# Designing an antibody against a HicA family toxin

The target is a type II toxin-antitoxin system HicA family toxin from a Phycisphaerales bacterium.

Target sequence: MPLPKGLRPRQVVRALQRAGWTVARQAGGHLILSKPGRRPIPVPQHKTIKTGLLRRIIVEAGLTVDEFNDLR

Starting antibody Fv (VH and VL, each numbered sequentially): VH: QVQLVESGGGSVQPGRSLRLSCEASGFTFSKYAMHWVRQPPGKGLEWVSSINSDGSNTAYADSVKGRFTISRDNARNSLYLQMNSLRLEDTAFYYCAKTYHPSTSLFGYIDYWGQGTLVTVSS VL: QSVLTQPPSASGTPGQRVTISCSGSSSNVDIDNVYWYQQLPGTAPKLLIYRTSNRASGVPDRFSGSRSGTSASLAISGLRSEDEADYYCAALSDSLNSPYVFGTGTKVTVL

Predicted structure:
């Protein structure tokens, strides 16, 4: 499955929230998402999310690309 | 060869209860979120309730909160909807539905629907 | 109270192209990822389009989905009598309490 291109921060954060993550705080132009038992995930809030960063976010969230695409 | 077969519909008076069942086959039921969606005769689709793969999370439409309870028995490949304090506006076909991808989330698009079972609430 | 608005009806003659719009009423409905369902008379809904433009397995290529601005569209090219049905769009809700929002439905008539 190909990764989506050009996602806005809102789209990424929403998918993570649907996967059970919460926005814990904002720091340095990033929203910091947390989930019990997992390392926090920083998401830039002011620019388009490039595919390399998106892949890392998906992996850190414990999702497959297909699961992420169903949640976004 | 996914199959979802709903049962337990019928005619009841307001204030009574019914329990709907949905028997699933053709996929690993325990890995999928499941949903109930209803459709009043001649009208549109309305989401009712969802349950995630292990049953740890549930969600309900505001119109049914406190009256309906979704549950599942993964050993029996079965989904249930307990409907208490039924009202005239609960009259509808009730569809059992599954998400396309296995997931521990309540979310995901529905790819398969059962045939529906009719619930009629009238005095 | 999220709603996806569709025209109540659409019609065409055999061979024509029919389009059905689906629009959100506010920013609390995300139409970036829209699903389309076909419901033939007396049957359960069937998935046609997922994630805006992807055809489900077995769906003819005369069905297509697209998005423009705040609106999604289903197009049926080469309209056939068997396409006479109700069509619903759907999207995931921004609310974690309601994972689905369905459109109001469009009845397609083949003249």
């Amino acid at each position: 499955m190909p990764l989506p291109k050009g996602l806005r921060p809102r789209q990424v954060v929403r998918a993570l929230q649907r996967a059970g993550w919460t926005v814990a705080r904002q720091a340095g132009g990033h929203l910091i998402l947390s989930k019990p038992g997992r390392r926090p995930i920083p998401v830039p809030q002011h620019k388009t999310i490039k595919t390399g960063l998106l892949r890392r976010i998906i992996v850190e969230a414990g999702l497959t690309v297909d699961e992420f695409n169903d949640l976004r | 060869q996914v199959q979802l077969v709903e049962s337990g519909g019928g005619s009841v008076q307001p204030g009574r209860s019914l329990r709907l069942s949905c028997e699933a086959s053709g996929f690993t039921f325990s890995k999928y979120a499941m949903h109930w969606v209803r459709q009043p005769p001649g009208k549109g689709l309305e989401w009712v309730s969802s349950i995630n793969s292990d049953g740890s999370n549930t969600a309900y439409a505001d119109s049914v909160k406190g009256r309906f309870t979704i549950s599942r028995d993964n050993a029996r490949n079965s989904l249930y909807l307990q409907m208490n304090s039924l009202r005239l506006e609960d009259t509808a076909f009730y569809y059992c539905a599954k998400t396309y991808h296995p997931s521990t989330s309540l979310f995901g698009y529905i790819d398969y629907w059962g045939q529906g079972t009719l619930v009629t609430v009238s005095s | 109270q999220s709603v996806l608005t569709q025209p109540p009806s659409a019609s065409g003659t055999p061979g024509q192209r029919v389009t059905i719009s689906c629009s959100g009423s506010s920013s609390n409905v995300d139409i970036d990822n829209v699903y389309w369902y076909q419901q033939l008379p007396g049957t359960a809904p069937k998935l046609l389009i997922y994630r805006t433009s992807n055809r489900a397995s077995g769906v003819p290529d005369r069905f297509s989905g697209s998005r423009s601005g705040t609106s999604a569209s289903l197009a049926i090219s080469g309209l056939r009598s068997e396409d006479e049905a109700d069509y619903y769009c759907a999207a995931l809700s921004d609310s974690l309490n309601s994972p689905y929002v369905f459109g109001t439905g469009t009845k397609v008539t083949v003249l």

All structures and binding outcomes here are computed predictions, and none comes from an experiment.

## Trial 1

Problem: With the starting design as the reference, what do VH Gly108Asn and VL Ser93Pro do?

Solution: The variant is predicted to bind worse. In the reference, VH Gly108 has no stable contact, while the backbone of VL Ser93 hydrogen-bonds to target Arg18. Proline restricts the backbone and could disturb that bond, but the variant's placement is too uncertain to tell.

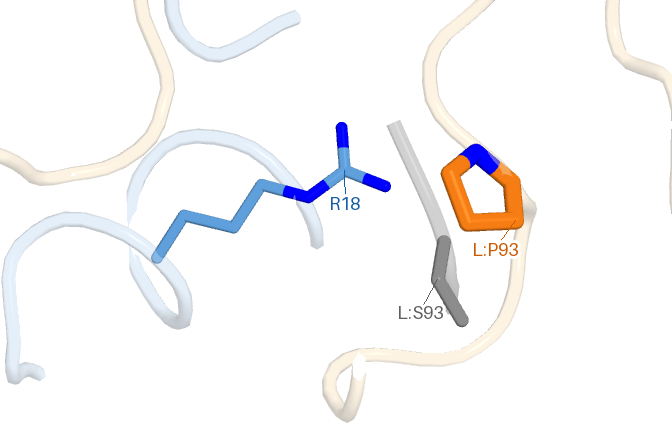
VL Ser93Pro is shown with target Arg18, with the old side chain gray, the new one orange and target residues blue. Here and below, any dashes link polar atoms that lie close in one sampled model; the description keeps to bonds found in a majority of the models.

## Trial 2

Problem: How does the reference respond to VH Gly108Ala and VL Arg51Tyr?

Solution: Predicted affinity is about unchanged, so the reference stays. VL Tyr51 trades arginine's salt bridge to target Asp70 for a hydrogen bond, keeps packing against Asn69 and reaches Met1. VH Ala108 now rests against target Asp70, while VH His101 loses its hydrogen bond there. Gains and losses may cancel.

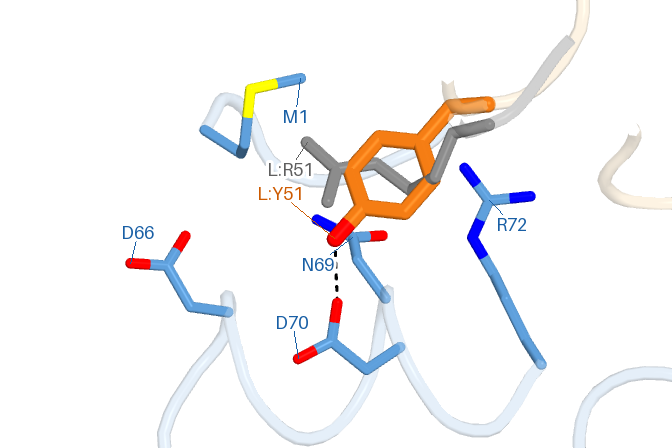
VL Arg51Tyr is shown with target Met1, Asp66, Asn69, Asp70 and Arg72.

## Trial 3

Problem: What follows from VH Gly108Lys with VL Ser93Asp?

Solution: Binding is less likely, by the model. No reliable arrangement emerges, so the fate of the bond from VL Ser93 to target Arg18 is unknown. Lysine may be too large for VH position 108, though either substitution could be responsible.

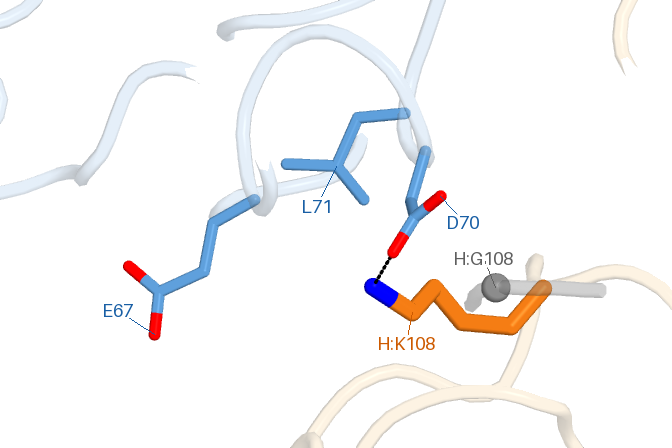
VH Gly108Lys is shown with target Glu67, Asp70 and Leu71.

## Trial 4

Problem: What happens with VH Phe107Asp and VL Tyr35Ala?

Solution: The pair is expected to reduce affinity. In the reference, VH Phe107 lies against target Arg18, and VL Tyr35 grazes target Asp70. Removing both rings plausibly costs packing, although the model cannot place the variant with confidence.

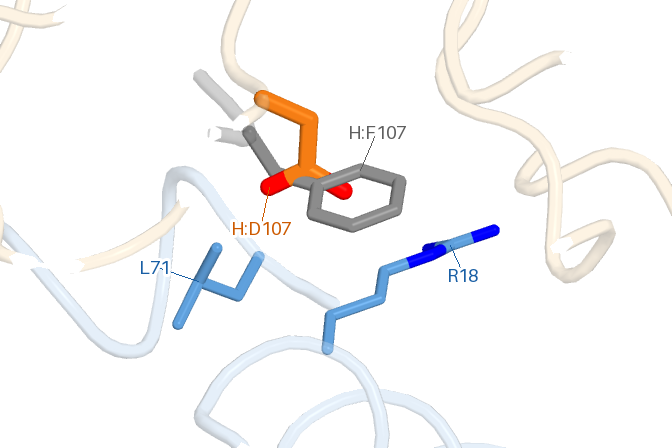
VH Phe107Asp, overlaid on the earlier design's pose, is shown with target Arg18 and Leu71.

## Trial 5

Problem: How do VH Phe107Gly and VL Leu96Tyr fare?

Solution: This is a poorer predicted binder, again without a dependable pose. Glycine removes the ring that meets target Arg18, and tyrosine replaces a leucine packed against target Gln17. Both variants lacking VH Phe107 fare worse, suggesting that its ring matters, though neither isolates it.

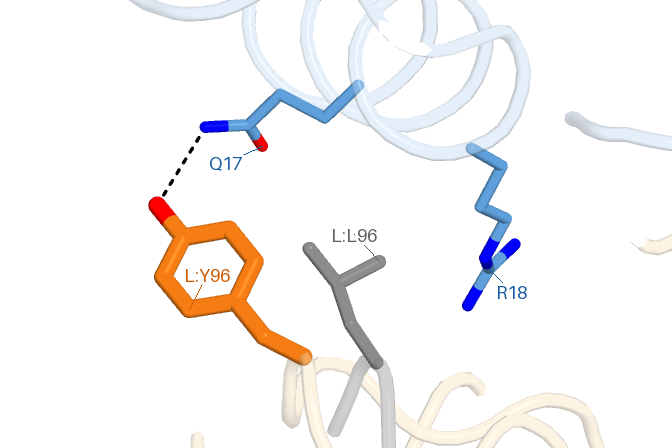
VL Leu96Tyr is shown with target Gln17 and Arg18.

## Trial 6

Problem: What is the effect of VH Tyr109Arg and VL Ser98Gly?

Solution: Predicted affinity rises, and the variant becomes the reference. VH Tyr109 only packed against target Asp70. Arginine keeps that packing and forms salt bridges to both Asp66 and Asp70, its positive charge suiting this acidic helix. VH Ser103 also gains a hydrogen bond to target Glu67. VL position 98 makes no lasting contact either way, so arginine is the likelier cause.

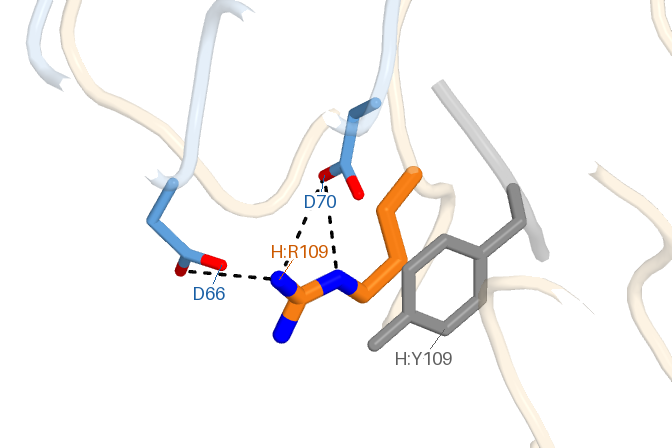
VH Tyr109Arg is shown with target Asp66 and Asp70.

## Trial 7

Problem: What comes of VH Ser105Asp with VL Ser93Arg?

Solution: The model predicts worse binding. VH Ser105 lightly brushed target Arg18, Ala19, Glu67 and Leu71, whereas aspartate sits against Gly20. VL Arg93 retains the backbone bond to target Arg18. Each new charge may be repelled, aspartate by Glu67 and arginine by Arg18, but the contacts do not establish this.

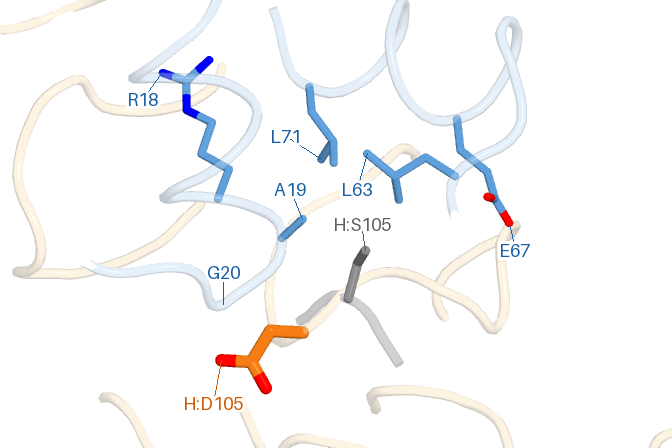
VH Ser105Asp is shown with target Arg18, Ala19, Gly20, Leu63, Glu67 and Leu71.

## Trial 8

Problem: Where do VL Asp94Ser and VL Gly98Glu lead?

Solution: Predicted binding holds roughly level, and neither substitution is kept. VL Ser94 gives up the salt bridge to target Arg14 and only skims Arg18, while VL Glu98 finds no steady partner. A new salt bridge from VL Asp30 to target Arg18 may compensate.

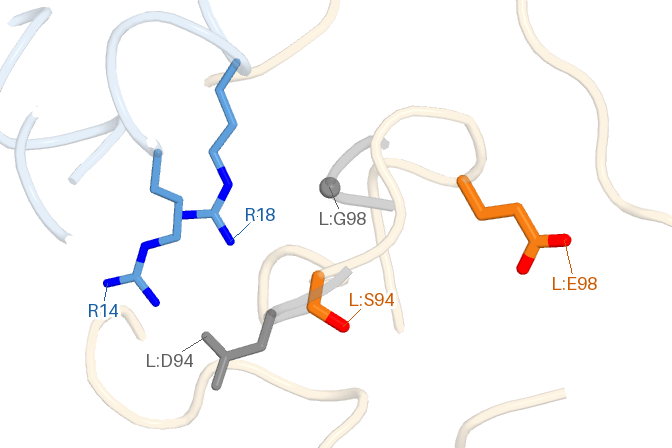
VL Asp94Ser and VL Gly98Glu are shown with target Arg14 and Arg18.

## Trial 9

Problem: What results from VH Thr99Asn and VL Val29Thr?

Solution: The variant is a better predicted binder and takes over as the reference. Neither position contacts the target consistently, before or after. Elsewhere, VL Tyr35 gains a hydrogen bond to target Asp70 and VL Arg51 packs against it, while VH His101 loses a bond to target Asp66. The effect may be indirect, through loop shape.

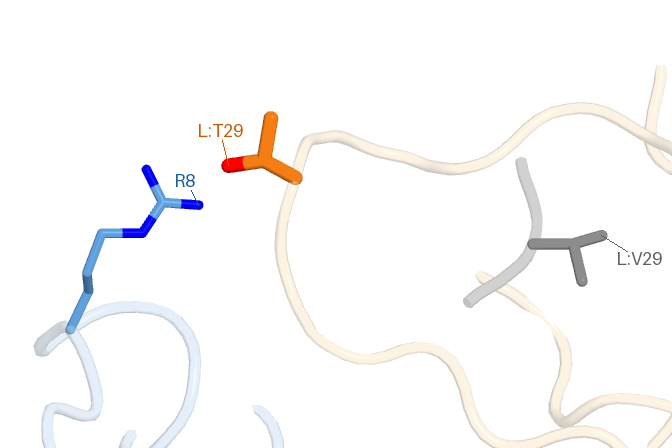
VL Val29Thr is shown with target Arg8, with the old binder overlaid on the new pose.

## Trial 10

Problem: How do VH Thr104Ala and VL Leu92Val affect the reference?

Solution: Predicted affinity falls. Alanine lacks the hydroxyl of VH Thr104, and the hydrogen bond to target Lys35 disappears. VL Val92 still packs against target Arg18, as leucine did, but VL Tyr35 loses its bond to target Asp70. The missing polar contacts may explain the decline.

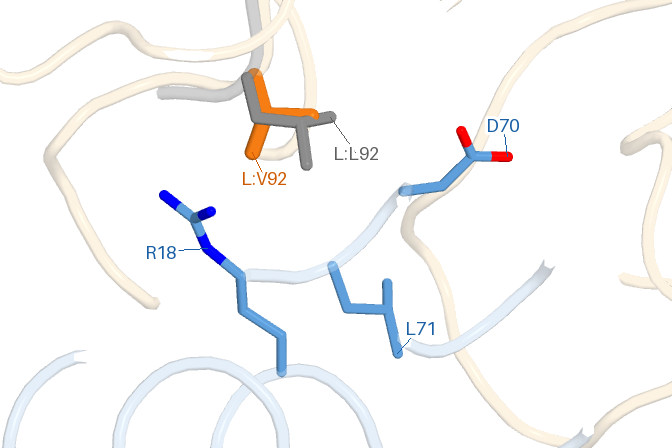
VL Leu92Val is shown with target Arg18, Asp70 and Leu71.

## Trial 11

Problem: What do VH Thr58Ile and VH Arg109Tyr do together?

Solution: This variant is predicted to bind far worse. VH Tyr109 still lies against target Asp70 but cannot form arginine's salt bridges. Hydrogen bonds to target Glu67, Lys35 and Asp70 vanish too. VH position 58 has no stable contact in either form, pointing to the lost charge as the probable cause.

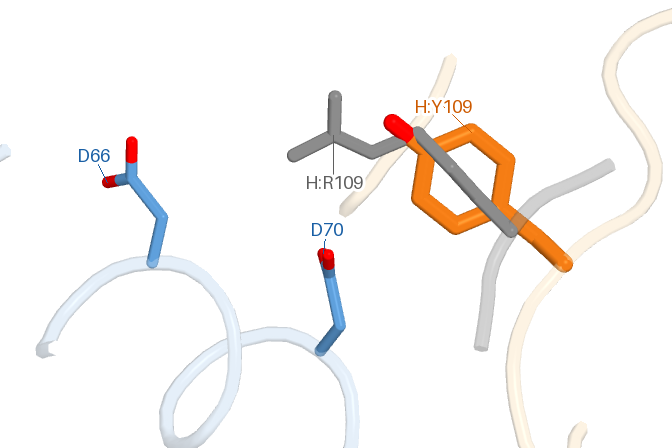
VH Arg109Tyr is shown with target Asp66 and Asp70.

## Trial 12

Problem: How does pairing VH Ser105Thr with VL Leu92Val turn out?

Solution: It is expected to reduce affinity. VH Thr105 turns serine's glancing contacts into a hydrogen bond with the backbone of target Arg18, and VL Val92 still meets that residue. The contacts leave the decline unexplained. Valine also appears in trial 10, hinting that leucine fits better.

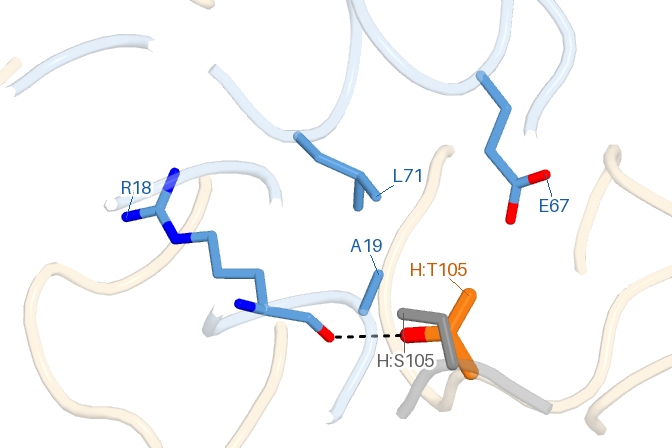
VH Ser105Thr is shown with target Arg18, Ala19, Glu67 and Leu71.

## Trial 13

Problem: What changes with VH Thr104Asp and VL Ser93Gly?

Solution: The pair is expected to enhance affinity and enters the reference. Where VH Thr104 hydrogen-bonded to target Lys35, aspartate forms salt bridges to Lys35 and Arg38, and its backbone bonds to Lys35. VL Gly93 preserves serine's backbone bond to target Arg18. VH Leu106 and VH Phe107 gain backbone-to-backbone bonds with target Ala19 and Arg18, respectively. Charge pairing probably anchors the loop, though glycine may also help.

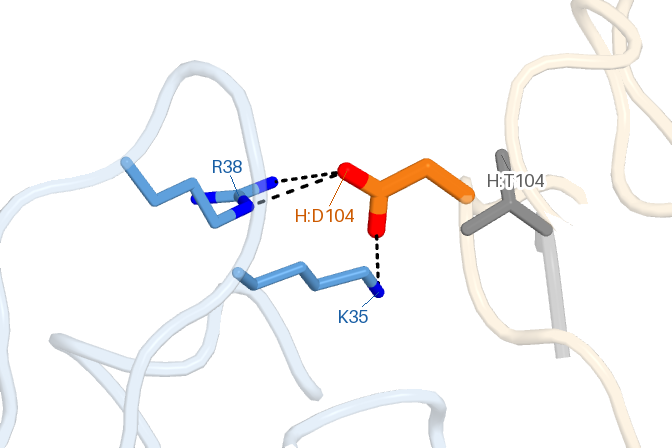
VH Thr104Asp is shown with target Lys35 and Arg38.

## Trial 14

Problem: What is the outcome of VH Asp104Thr with VH Arg109Tyr?

Solution: Predicted affinity falls sharply. VH Thr104 hardly reaches target Lys35, and VH Tyr109 keeps only the packing against target Asp70. Both sets of salt bridges disappear, the antibody shifts, and hydrogen bonds to target Glu67 break. This supports the value of the two charges without separating their contributions.

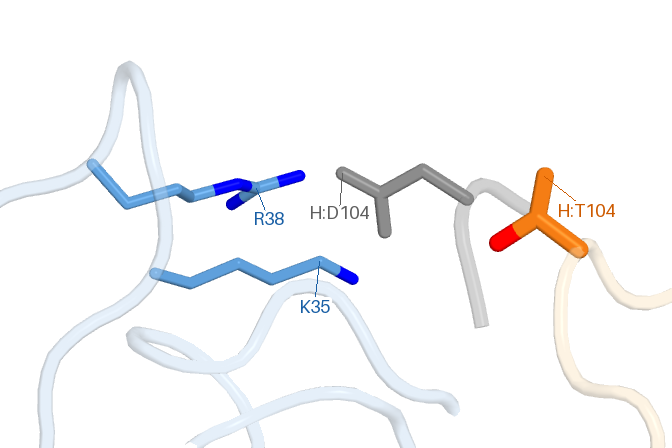
VH Asp104Thr is shown with target Lys35 and Arg38.

## Trial 15

Problem: What do VH Gly108Leu and VL Leu92Arg bring?

Solution: The variant is less likely to bind, by the model. VL Leu92 packed against target Arg18 and Leu71, with a backbone bond to Arg18. Arginine keeps only the Arg18 packing and brings like charges together, which probably hurts. VH Leu108 loses glycine's faint contact with target Leu71, and VH Asp104 loses its bridge to target Arg38.

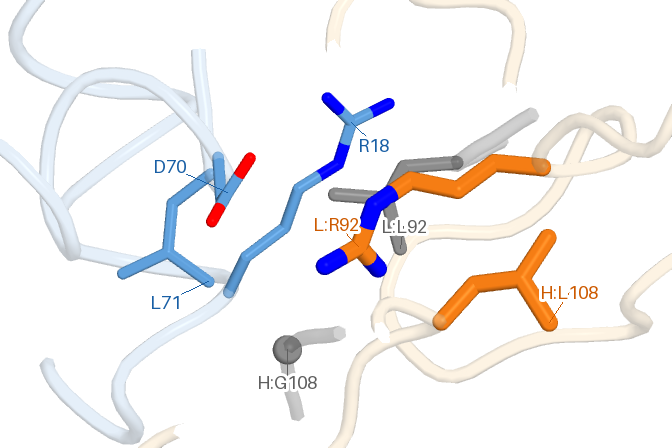
VL Leu92Arg and VH Gly108Leu are shown with target Arg18, Asp70 and Leu71.

## What the predictions favor

The best design comes from trial 13 and carries VH Thr99Asn, Thr104Asp and Tyr109Arg, plus VL Val29Thr, Ser93Gly and Ser98Gly. It is predicted to bind far better than the start, and its modelled interface is moderately confident.

Final sequence: VH: QVQLVESGGGSVQPGRSLRLSCEASGFTFSKYAMHWVRQPPGKGLEWVSSINSDGSNTAYADSVKGRFTISRDNARNSLYLQMNSLRLEDTAFYYCAKNYHPSDSLFGRIDYWGQGTLVTVSS VL: QSVLTQPPSASGTPGQRVTISCSGSSSNTDIDNVYWYQQLPGTAPKLLIYRTSNRASGVPDRFSGSRSGTSASLAISGLRSEDEADYYCAALGDSLNGPYVFGTGTKVTVL

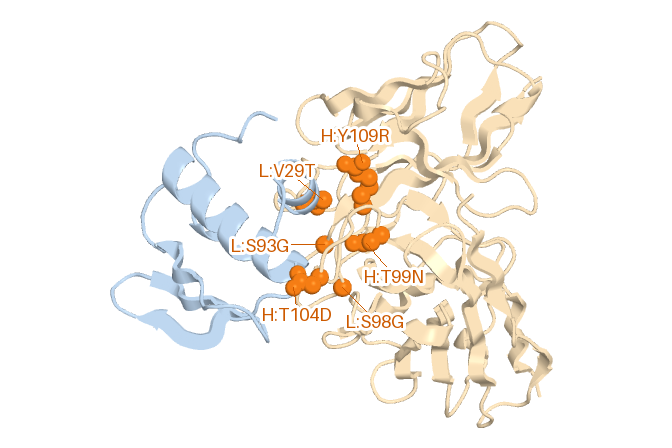
The final complex is shown with the target pale blue, the binder pale orange and side chains that differ from the start as orange spheres.

The predictions favor complementary charges on CDR-H3: arginine at VH 109 for target Asp66 and Asp70, and aspartate at VH 104 for target Lys35 and Arg38. VL Arg51 engages the same acidic pair, while serines at VH 103 and 105 hydrogen-bond to target Glu67.

Around target Arg18, they favor hydrophobic packing from VH Phe107 and VL Leu92, with a small residue at VL 93 bonding through its backbone. Although the substitutions were tested only in pairs, the results argue against removing the CDR-H3 charges or the VH Phe107 ring, placing positive charge beside target Arg18, or putting anything larger than alanine at VH 108.